Q: The target is glutaredoxin: MKATHVKGKDRGHIFLFALSTCGWCRKTKRLLQNLGVAYEYIDVDLLKGKEKTEAEKEMRRWSPRTSFPTLVINDEKSVVGFDEARIREAIGI

The starting binder is a nanobody, numbered sequentially along its chain: QVQLVESGGGLVQAEGSLRLSCLVSGDIFSRYSPGWYRQAPGKQREFVARIFFPDLETYADSVRGRFTISKDNSKKTLYLQMGSLQPEDTAVYYCRLNSSKYYWGQGTQVTVSS

The two are predicted to dock like this:
Amino acid sequence: MKATHVKGKDRGHIFLFALSTCGWCRKTKRLLQNLGVAYEYIDVDLLKGKEKTEAEKEMRRWSPRTSFPTLVINDEKSVVGFDEARIREAIGI
Amino acid sequence: QVQLVESGGGLVQAEGSLRLSCLVSGDIFSRYSPGWYRQAPGKQREFVARIFFPDLETYADSVRGRFTISKDNSKKTLYLQMGSLQPEDTAVYYCRLNSSKYYWGQGTQVTVSS
């Protein structure tokens, strides 16, 4: 399966689990874009079969209730839901 | 102690192919997303490709469809298959494990002549 890469300043591996129809996910994408940071995302609702199952399994490591959005930083930290202050802190801005 | 060692670079004609390898010493290969970056002379280092959890590949737009990233967990090795190479792909290629410690290799030179 393939994620979307959005160009920006390298602040580490910033990965977003999103839904294509989720307003909070769109707000998170907009915040990251306004900050000018590079990030990657997948829209989990657009995945099928084994790919969707694998994405949901990984997401549960970071967000046990599979809440959207879930942001993962450097494979070590996560921010569940939209929280600008927590996102900035996790990225180091 | 962790070291990342790239190999497989060299001189190749345009439209040619190369396969890069990155051997990771130490016990952290499966902990962090492995990826490739490159730096051309006079330019900043740029993202090329990454793997996050099983089979999630991400590519820069400039290499999508031409490059393929893969890994072998048992050999602790990351690969980059580069096809349809062009002169603008000339760079030092670095492998990286994305962590707060920012583990980098020393790089391997790829030169694409026209």

A: All the structures and binding effects here are computed, so they are plausible estimates rather than measurements.

Q: The binder's Phe53 rests on target Met1, Phe17 and Glu58, and its Leu56 on Met1, Lys2, Ala3 and Phe15. Briefly: glutamate in place of Phe53, phenylalanine in place of Leu56, and binding?

A: The pair is predicted to impair it. Phe56 keeps some packing, but the new glutamate sits near target Glu58, and the binder's Glu57 loses its backbone hydrogen bonds to target Met1 and Ala3. Charge repulsion may contribute.

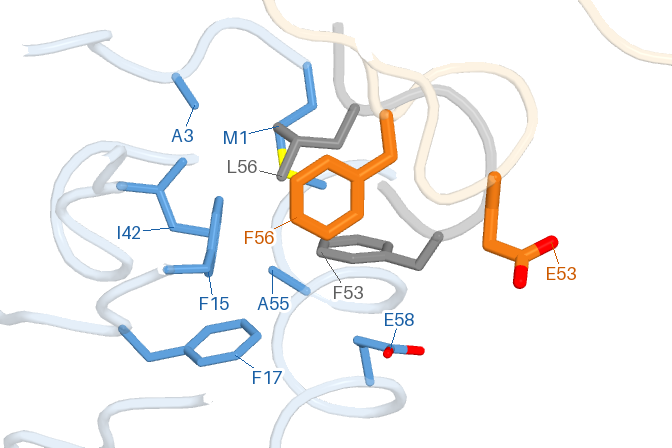
Glutamate at 53 and phenylalanine at 56 near target Met1, Phe15 and Glu58, with old side chains gray, new ones orange and target residues blue. Each close-up shows one of several predicted models, with close polar atoms joined by dashes; the description keeps to bonds found in a majority of the models.

Q: Determine whether binding rises with lysine in place of Phe53 and arginine in place of Leu56, from the same starting contacts.

A: No, predicted binding falls sharply, and no reliable pose emerges. Two charges probably suit this largely nonpolar patch poorly.

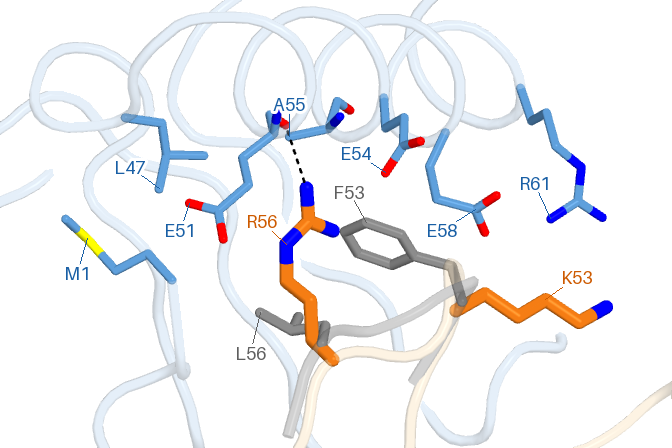
Lysine at 53 and arginine at 56 near target Met1, Glu54 and Glu58.

Q: The binder's Thr58 touches target Ala3 and His5 and hydrogen-bonds to Glu40; its Tyr59 grazes Lys2 and His5. With glutamate in place of Thr58 and phenylalanine in place of Tyr59, does it bind less well?

A: Yes, far less well by prediction, with no dependable placement. An acid beside target Glu40 is the likelier culprit.

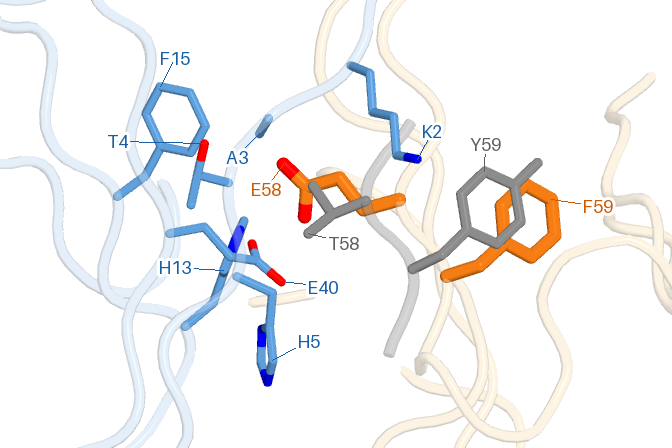
Glutamate at 58 and phenylalanine at 59 near target His5 and Glu40.

Q: The binder's Arg31 brushes target Asp75, and its Tyr102 brushes Arg11, Gly12 and Asn74. Rate histidine in place of Arg31 with isoleucine in place of Tyr102: positive, negative or null for affinity?

A: Most likely strongly positive, and this mutant becomes the working design. His31 has no lasting contact and Ile102 only skims target Gly12. The binder's Asn98 gains a hydrogen bond to target Asn74, while hydrogen bonding to Glu76 is rearranged. These contacts do not explain so large a gain.

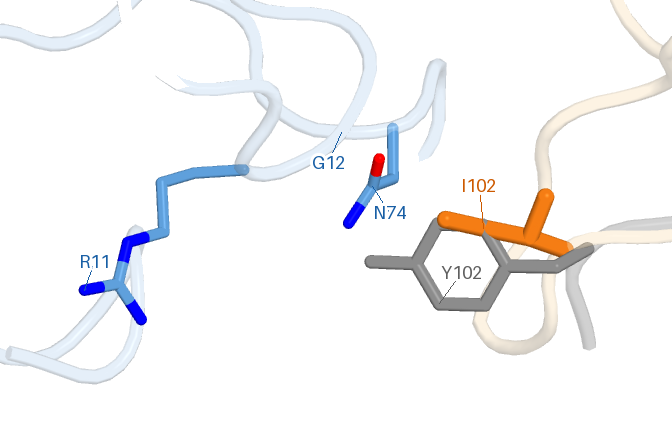
Isoleucine at 102 near target Arg11, Gly12 and Asn74.

Q: The binder's Arg50 lies against target His13 and forms a salt bridge with Glu40, Phe52 covers His13, Phe15 and Asp75, and Thr58 bonds to Glu40. Classify lysine in place of Arg50, isoleucine in place of Phe52 and asparagine in place of Thr58: enhancing, neutral or detrimental?

A: Severely detrimental in the prediction, leaving no credible pose. Disturbing three neighbors around target His13 and Glu40 may remove too much support.

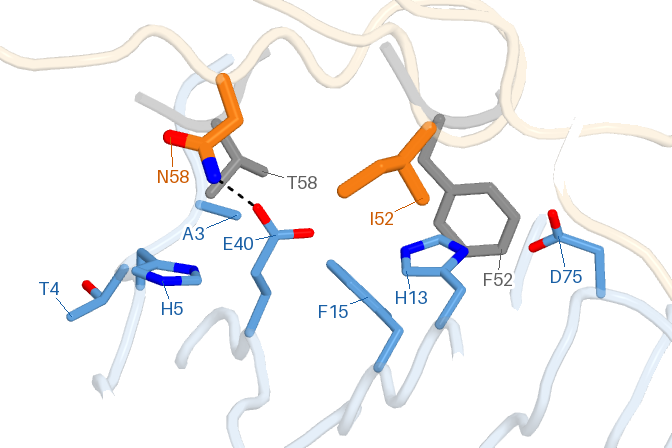
Asparagine at 58 and isoleucine at 52 near target His13, Phe15 and Glu40.

Q: The binder's Phe52 has those same contacts, and Asp55 makes a backbone hydrogen bond with target Met1. What do leucine in place of Phe52 and asparagine in place of Asp55 do to binding?

A: They are expected to impair it. Leu52 retains only target Phe15, and Asn55 loses the backbone bond. A flat ring probably spans His13 and Phe15 better than leucine can.

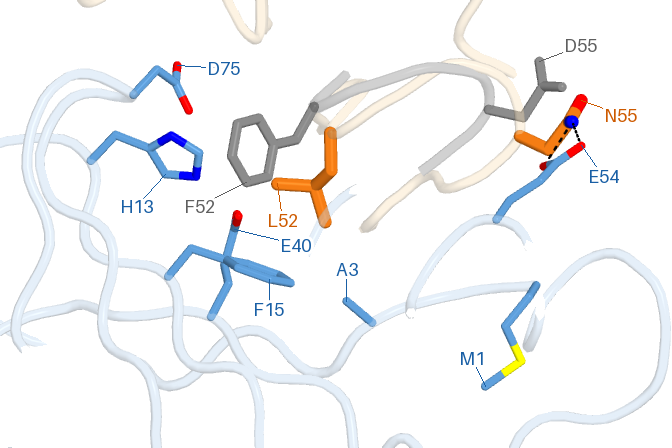
Leucine at 52 and asparagine at 55 near target Met1, His13 and Phe15.

Q: The binder's Phe53 contacts target Met1, Phe17, Ala55 and Glu58, while Ile102 skims Gly12. Does binding rise with leucine in place of Phe53 and valine in place of Ile102?

A: No, computed binding drops steeply. Leu53 keeps only target Met1 and Glu58, Val102 makes no stable contact, and the binder's Ser33 loses hydrogen bonds to target His13 and Asp75. The pose shifts, which may matter more than either side chain's own contacts.

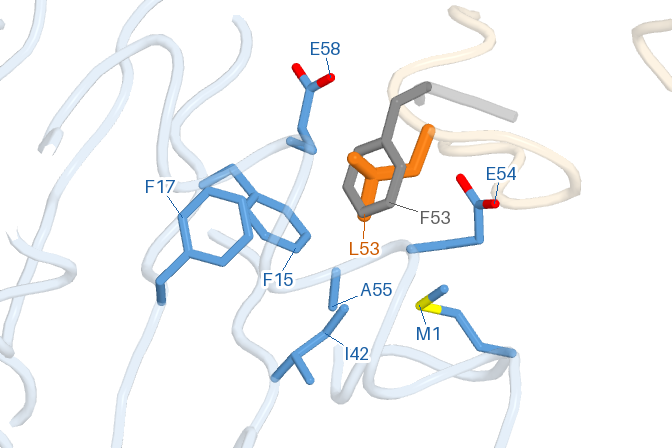
Leucine at 53 near target Met1, Phe17 and Glu58.

Q: The binder's Leu56 still meets target Met1, Lys2, Ala3 and Phe15, and Thr58 meets Ala3, His5 and Glu40. Is binding weaker with isoleucine in place of Leu56 and alanine in place of Thr58?

A: No, it is predicted to be stronger, and both mutations enter the working design. Ile56 nestles against target Met1, Phe15 and Ile42, and Ala58 touches Glu40 without a hydrogen bond. The binder's Phe53 now reaches target Trp62. Better nonpolar fit may outweigh the lost bond.

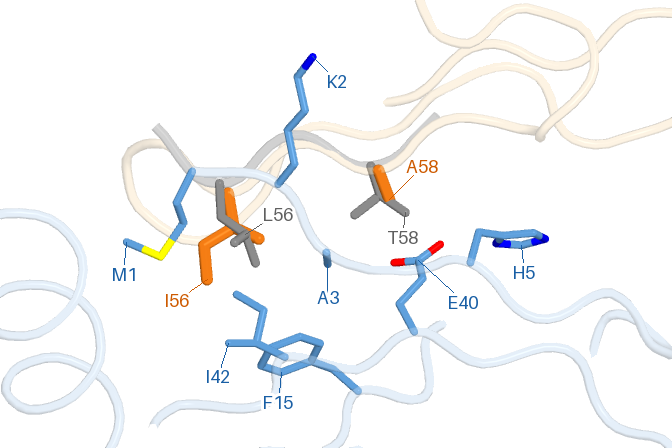
Isoleucine at 56 and alanine at 58 near target Phe15, Glu40 and Ile42.

Q: The binder's Phe52 now covers target His13 and Phe15, beside Ile56 on Met1, Phe15 and Ile42. How would you rate lysine in place of Phe52 with valine in place of Ile56?

A: Very negative for affinity, most likely. The pose moves, Lys52 lies against target Asp75, and Val56 scarcely reaches His13 and Glu40. Both leave Phe15, suggesting that its nonpolar cover matters.

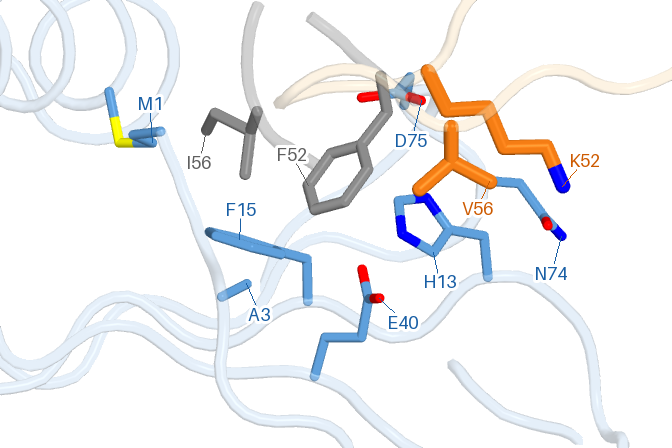
Lysine at 52 and valine at 56 near target His13, Phe15 and Asp75.

Q: The binder's Ile56 holds that nonpolar patch, and Tyr59 leans on target Lys2. Classify proline in place of Ile56 with histidine in place of Tyr59.

A: Strongly detrimental as modelled, with no trustworthy pose. Proline may distort the backbone next to the binder's Glu57, which pairs with the start of the target chain.

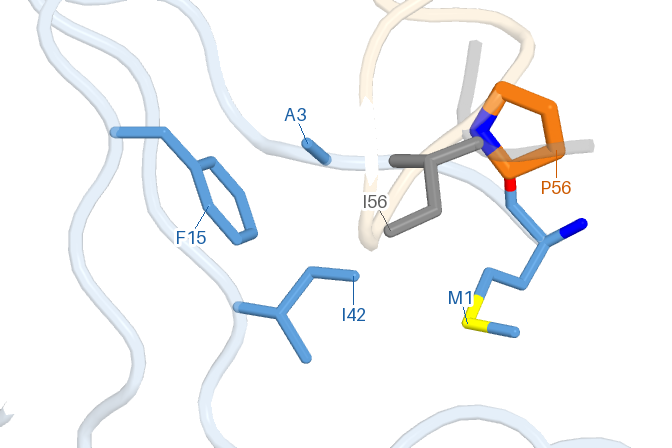
Proline at 56, laid onto the earlier design's pose, near target Met1, Phe15 and Ile42.

Q: The binder's Arg50 engages target His13 and Glu40, and Asn98 sits against Gly12 and His13. Briefly: tyrosine in place of Arg50, arginine in place of Asn98, and binding?

A: Badly impaired, the prediction says, and the binder finds no convincing position. Tyrosine cannot form the salt bridge, and arginine may crowd the target's loop.

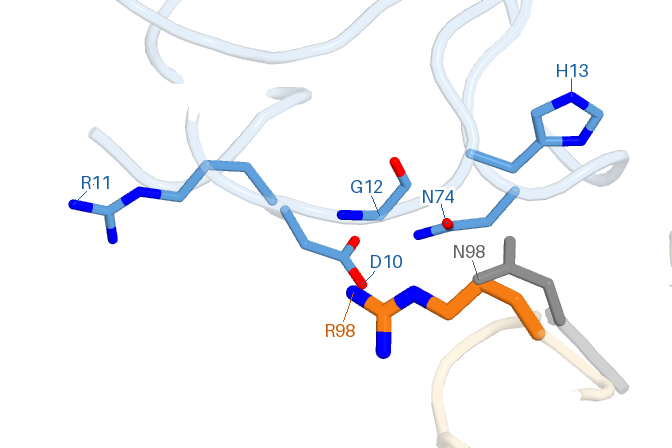
Arginine at 98 near target Asp10, Gly12 and His13.

Q: The binder's Phe52 and Ile56 still share target Phe15, and Ser100 grazes Glu76. Determine whether binding rises with tyrosine in place of Phe52, arginine in place of Ile56 and threonine in place of Ser100.

A: No, predicted binding falls a long way. In a different pose, Tyr52 meets target His13, Asn74 and Asp75, Arg56 pairs with Glu40, and Thr100 has no steady partner. The new salt bridge apparently cannot make up for leaving Phe15.

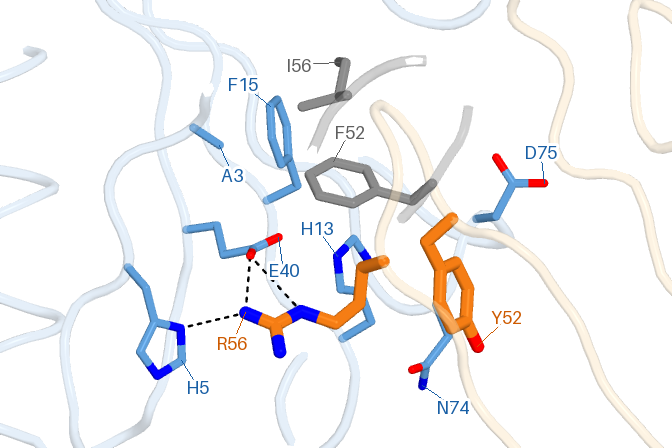
Tyrosine at 52 and arginine at 56 near target His13, Glu40 and Asp75.

Q: The binder's Pro34 has no steady contact, Pro54 brushes target Glu58, and Asp55 bonds to Met1 through the backbone. With valine in place of Pro34, alanine in place of Pro54 and glycine in place of Asp55, does it bind less well?

A: No, better by prediction, so all three join the working design. Val34 and Ala54 add no contacts and Gly55 only skims target Met1, but the binder's Tyr32 regains packing and a hydrogen bond with target Glu76. Freer loops may settle more comfortably, though no single mutation can be credited.

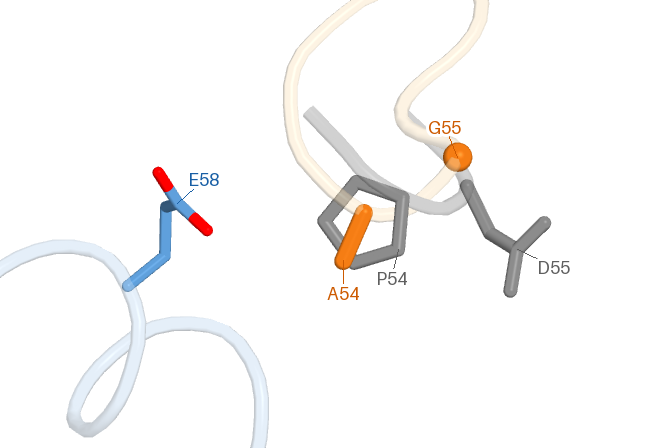
Glycine at 55 and alanine at 54 near target Glu58.

Q: The binder's Phe53 now touches target Phe15, Phe17, Glu58, Trp62, Val72 and Asp75. Its Asn98 lies on Gly12 and hydrogen-bonds to His13 and Asn74. Rate alanine in place of Phe53 with threonine in place of Asn98.

A: Null for affinity, most likely, so the working design stays. Ala53 keeps only target Glu58, and Thr98 packs without those bonds. The binder's Ile56 picks up target Phe15 and its Ser99 bonds to Asn74. These may compensate, but losing the ring costs surprisingly little.

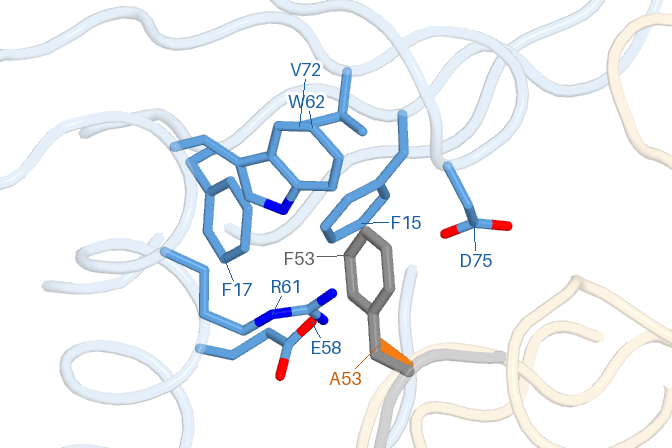
Alanine at 53 near target Phe17, Glu58 and Trp62.

Q: The binder's Ala58 touches target Glu40, and Ile102 skims Asp10 and Gly12. Classify valine in place of Ala58 with valine in place of Ile102.

A: Detrimental, as computed. Val58 adds contacts with target Ala3 and His5, while Val102 loses touch. The contacts leave the decline unexplained, although both mutants with Val102 fare worse.

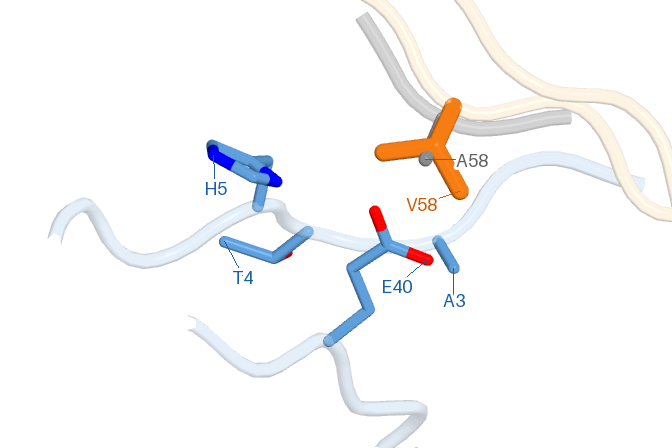
Valine at 58 near target Ala3, His5 and Glu40.

Q: The binder's Arg50 still pairs with target Glu40, and Ser100 makes a backbone hydrogen bond to Glu76. What do tyrosine in place of Arg50 and glycine in place of Ser100 do to binding?

A: They are predicted to impair it greatly. The binder docks differently, with Tyr50 on target His13 and Asp75 and Gly100 out of steady contact. The missing salt bridge probably helps hold the usual pose.

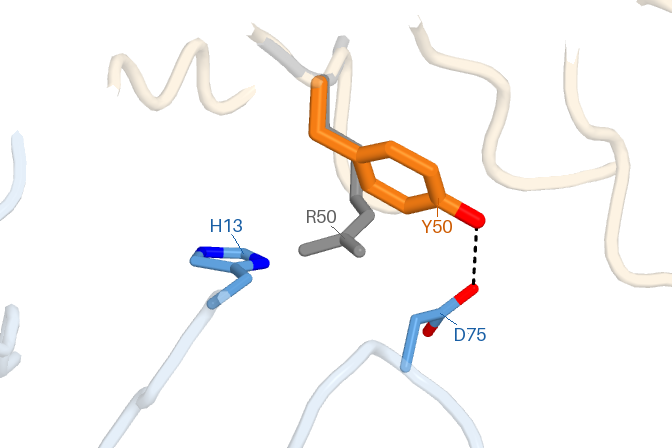
Tyrosine at 50 near target His13 and Asp75, with the old binder laid onto the new pose.

Q: The binder's Arg50 holds target His13 and Glu40, Phe53 fills the pocket by Trp62, and Tyr59 touches Lys2. Does binding rise with lysine in place of Arg50, proline in place of Phe53 and alanine in place of Tyr59?

A: No, it is expected to fall. Lys50 preserves the salt bridge, but Pro53 touches only target Asp75 and Ala59 leaves Lys2. Since a mutant with Ala53 holds level, lost ring packing alone seems an insufficient explanation.

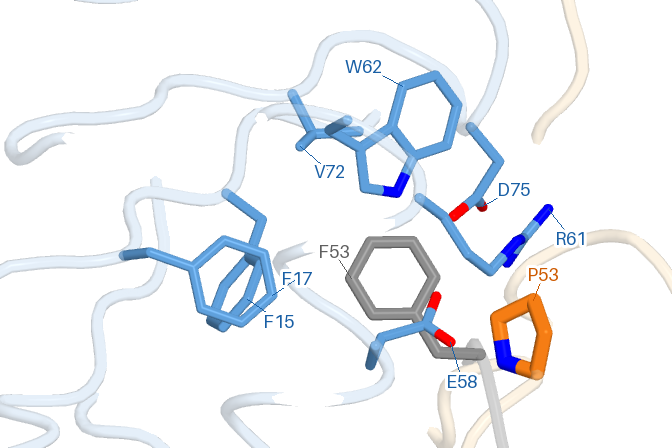
Proline at 53 near target Phe17, Trp62 and Asp75.

Q: From those same contacts, is binding weaker with histidine in place of Phe53 and histidine in place of Tyr59?

A: Yes, it is modelled as weaker. His53 hydrogen-bonds to target Glu58 and Asp75 but leaves Phe15, Phe17 and Val72, while His59 only brushes Lys2 and His5. Those bonds may not repay the cost of putting a polar ring in a partly oily pocket.

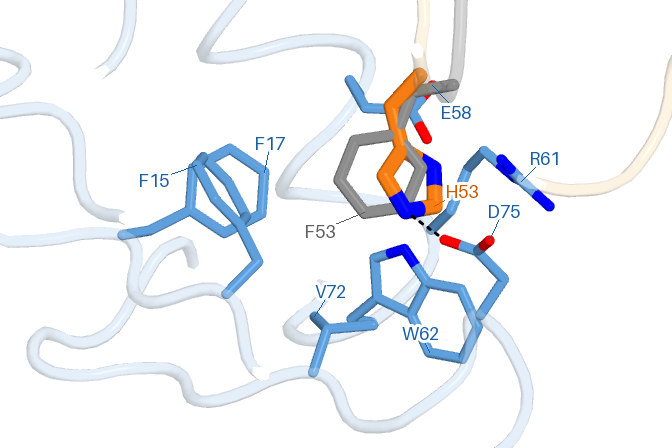
Histidine at 53 near target Glu58, Trp62 and Asp75.

Q: Which design is best overall?

A: The working design with His31, Val34, Ala54, Gly55, Ile56, Ala58 and Ile102, which has a confidently modelled interface and is predicted to bind far better than the start.

Its sequence is: QVQLVESGGGLVQAEGSLRLSCLVSGDIFSHYSVGWYRQAPGKQREFVARIFFAGIEAYADSVRGRFTISKDNSKKTLYLQMGSLQPEDTAVYYCRLNSSKIYWGQGTQVTVSS

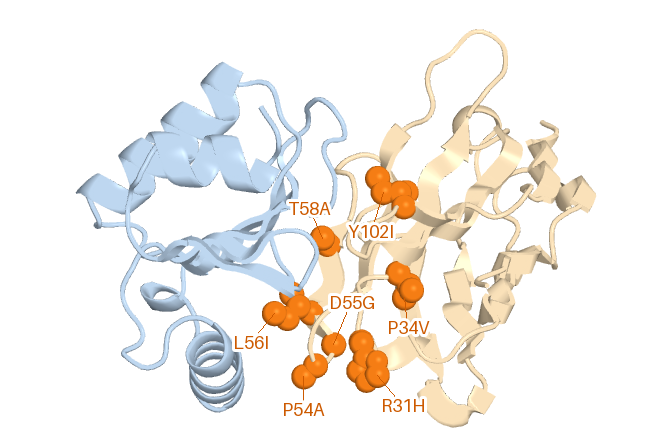
The final complex, with the target pale blue, the binder pale orange and side chains that differ from the start as orange spheres.

Q: What does this target want from a binder?

A: The predictions favor a positive charge at binder position 50, preferably arginine, for target Glu40; phenylalanine at 52 across His13 and Phe15; isoleucine at 56 against Met1 and Ile42; and a small residue at 58. Phenylalanine at 53 fills the pocket around target Phe17 and Trp62, though alanine is tolerated alongside Thr98.

Around that core, the binder's Tyr32, Ser33, Asn98 and Ser100 hydrogen-bond to target His13 and the stretch from Asn74 to Glu76, its Arg96 pairs with target Asp10, and its Glu57 backbone binds target Met1 and Ala3. His31 with Ile102, and Val34 with Ala54 and Gly55, are favored as groups despite little direct contact.

The predictions disfavor charges at binder positions 52, 53 and 56, an acid at 58, tyrosine at 50, proline at 53 or 56, and valine at 102. Every mutant combines mutations, so each single-position preference remains an inference.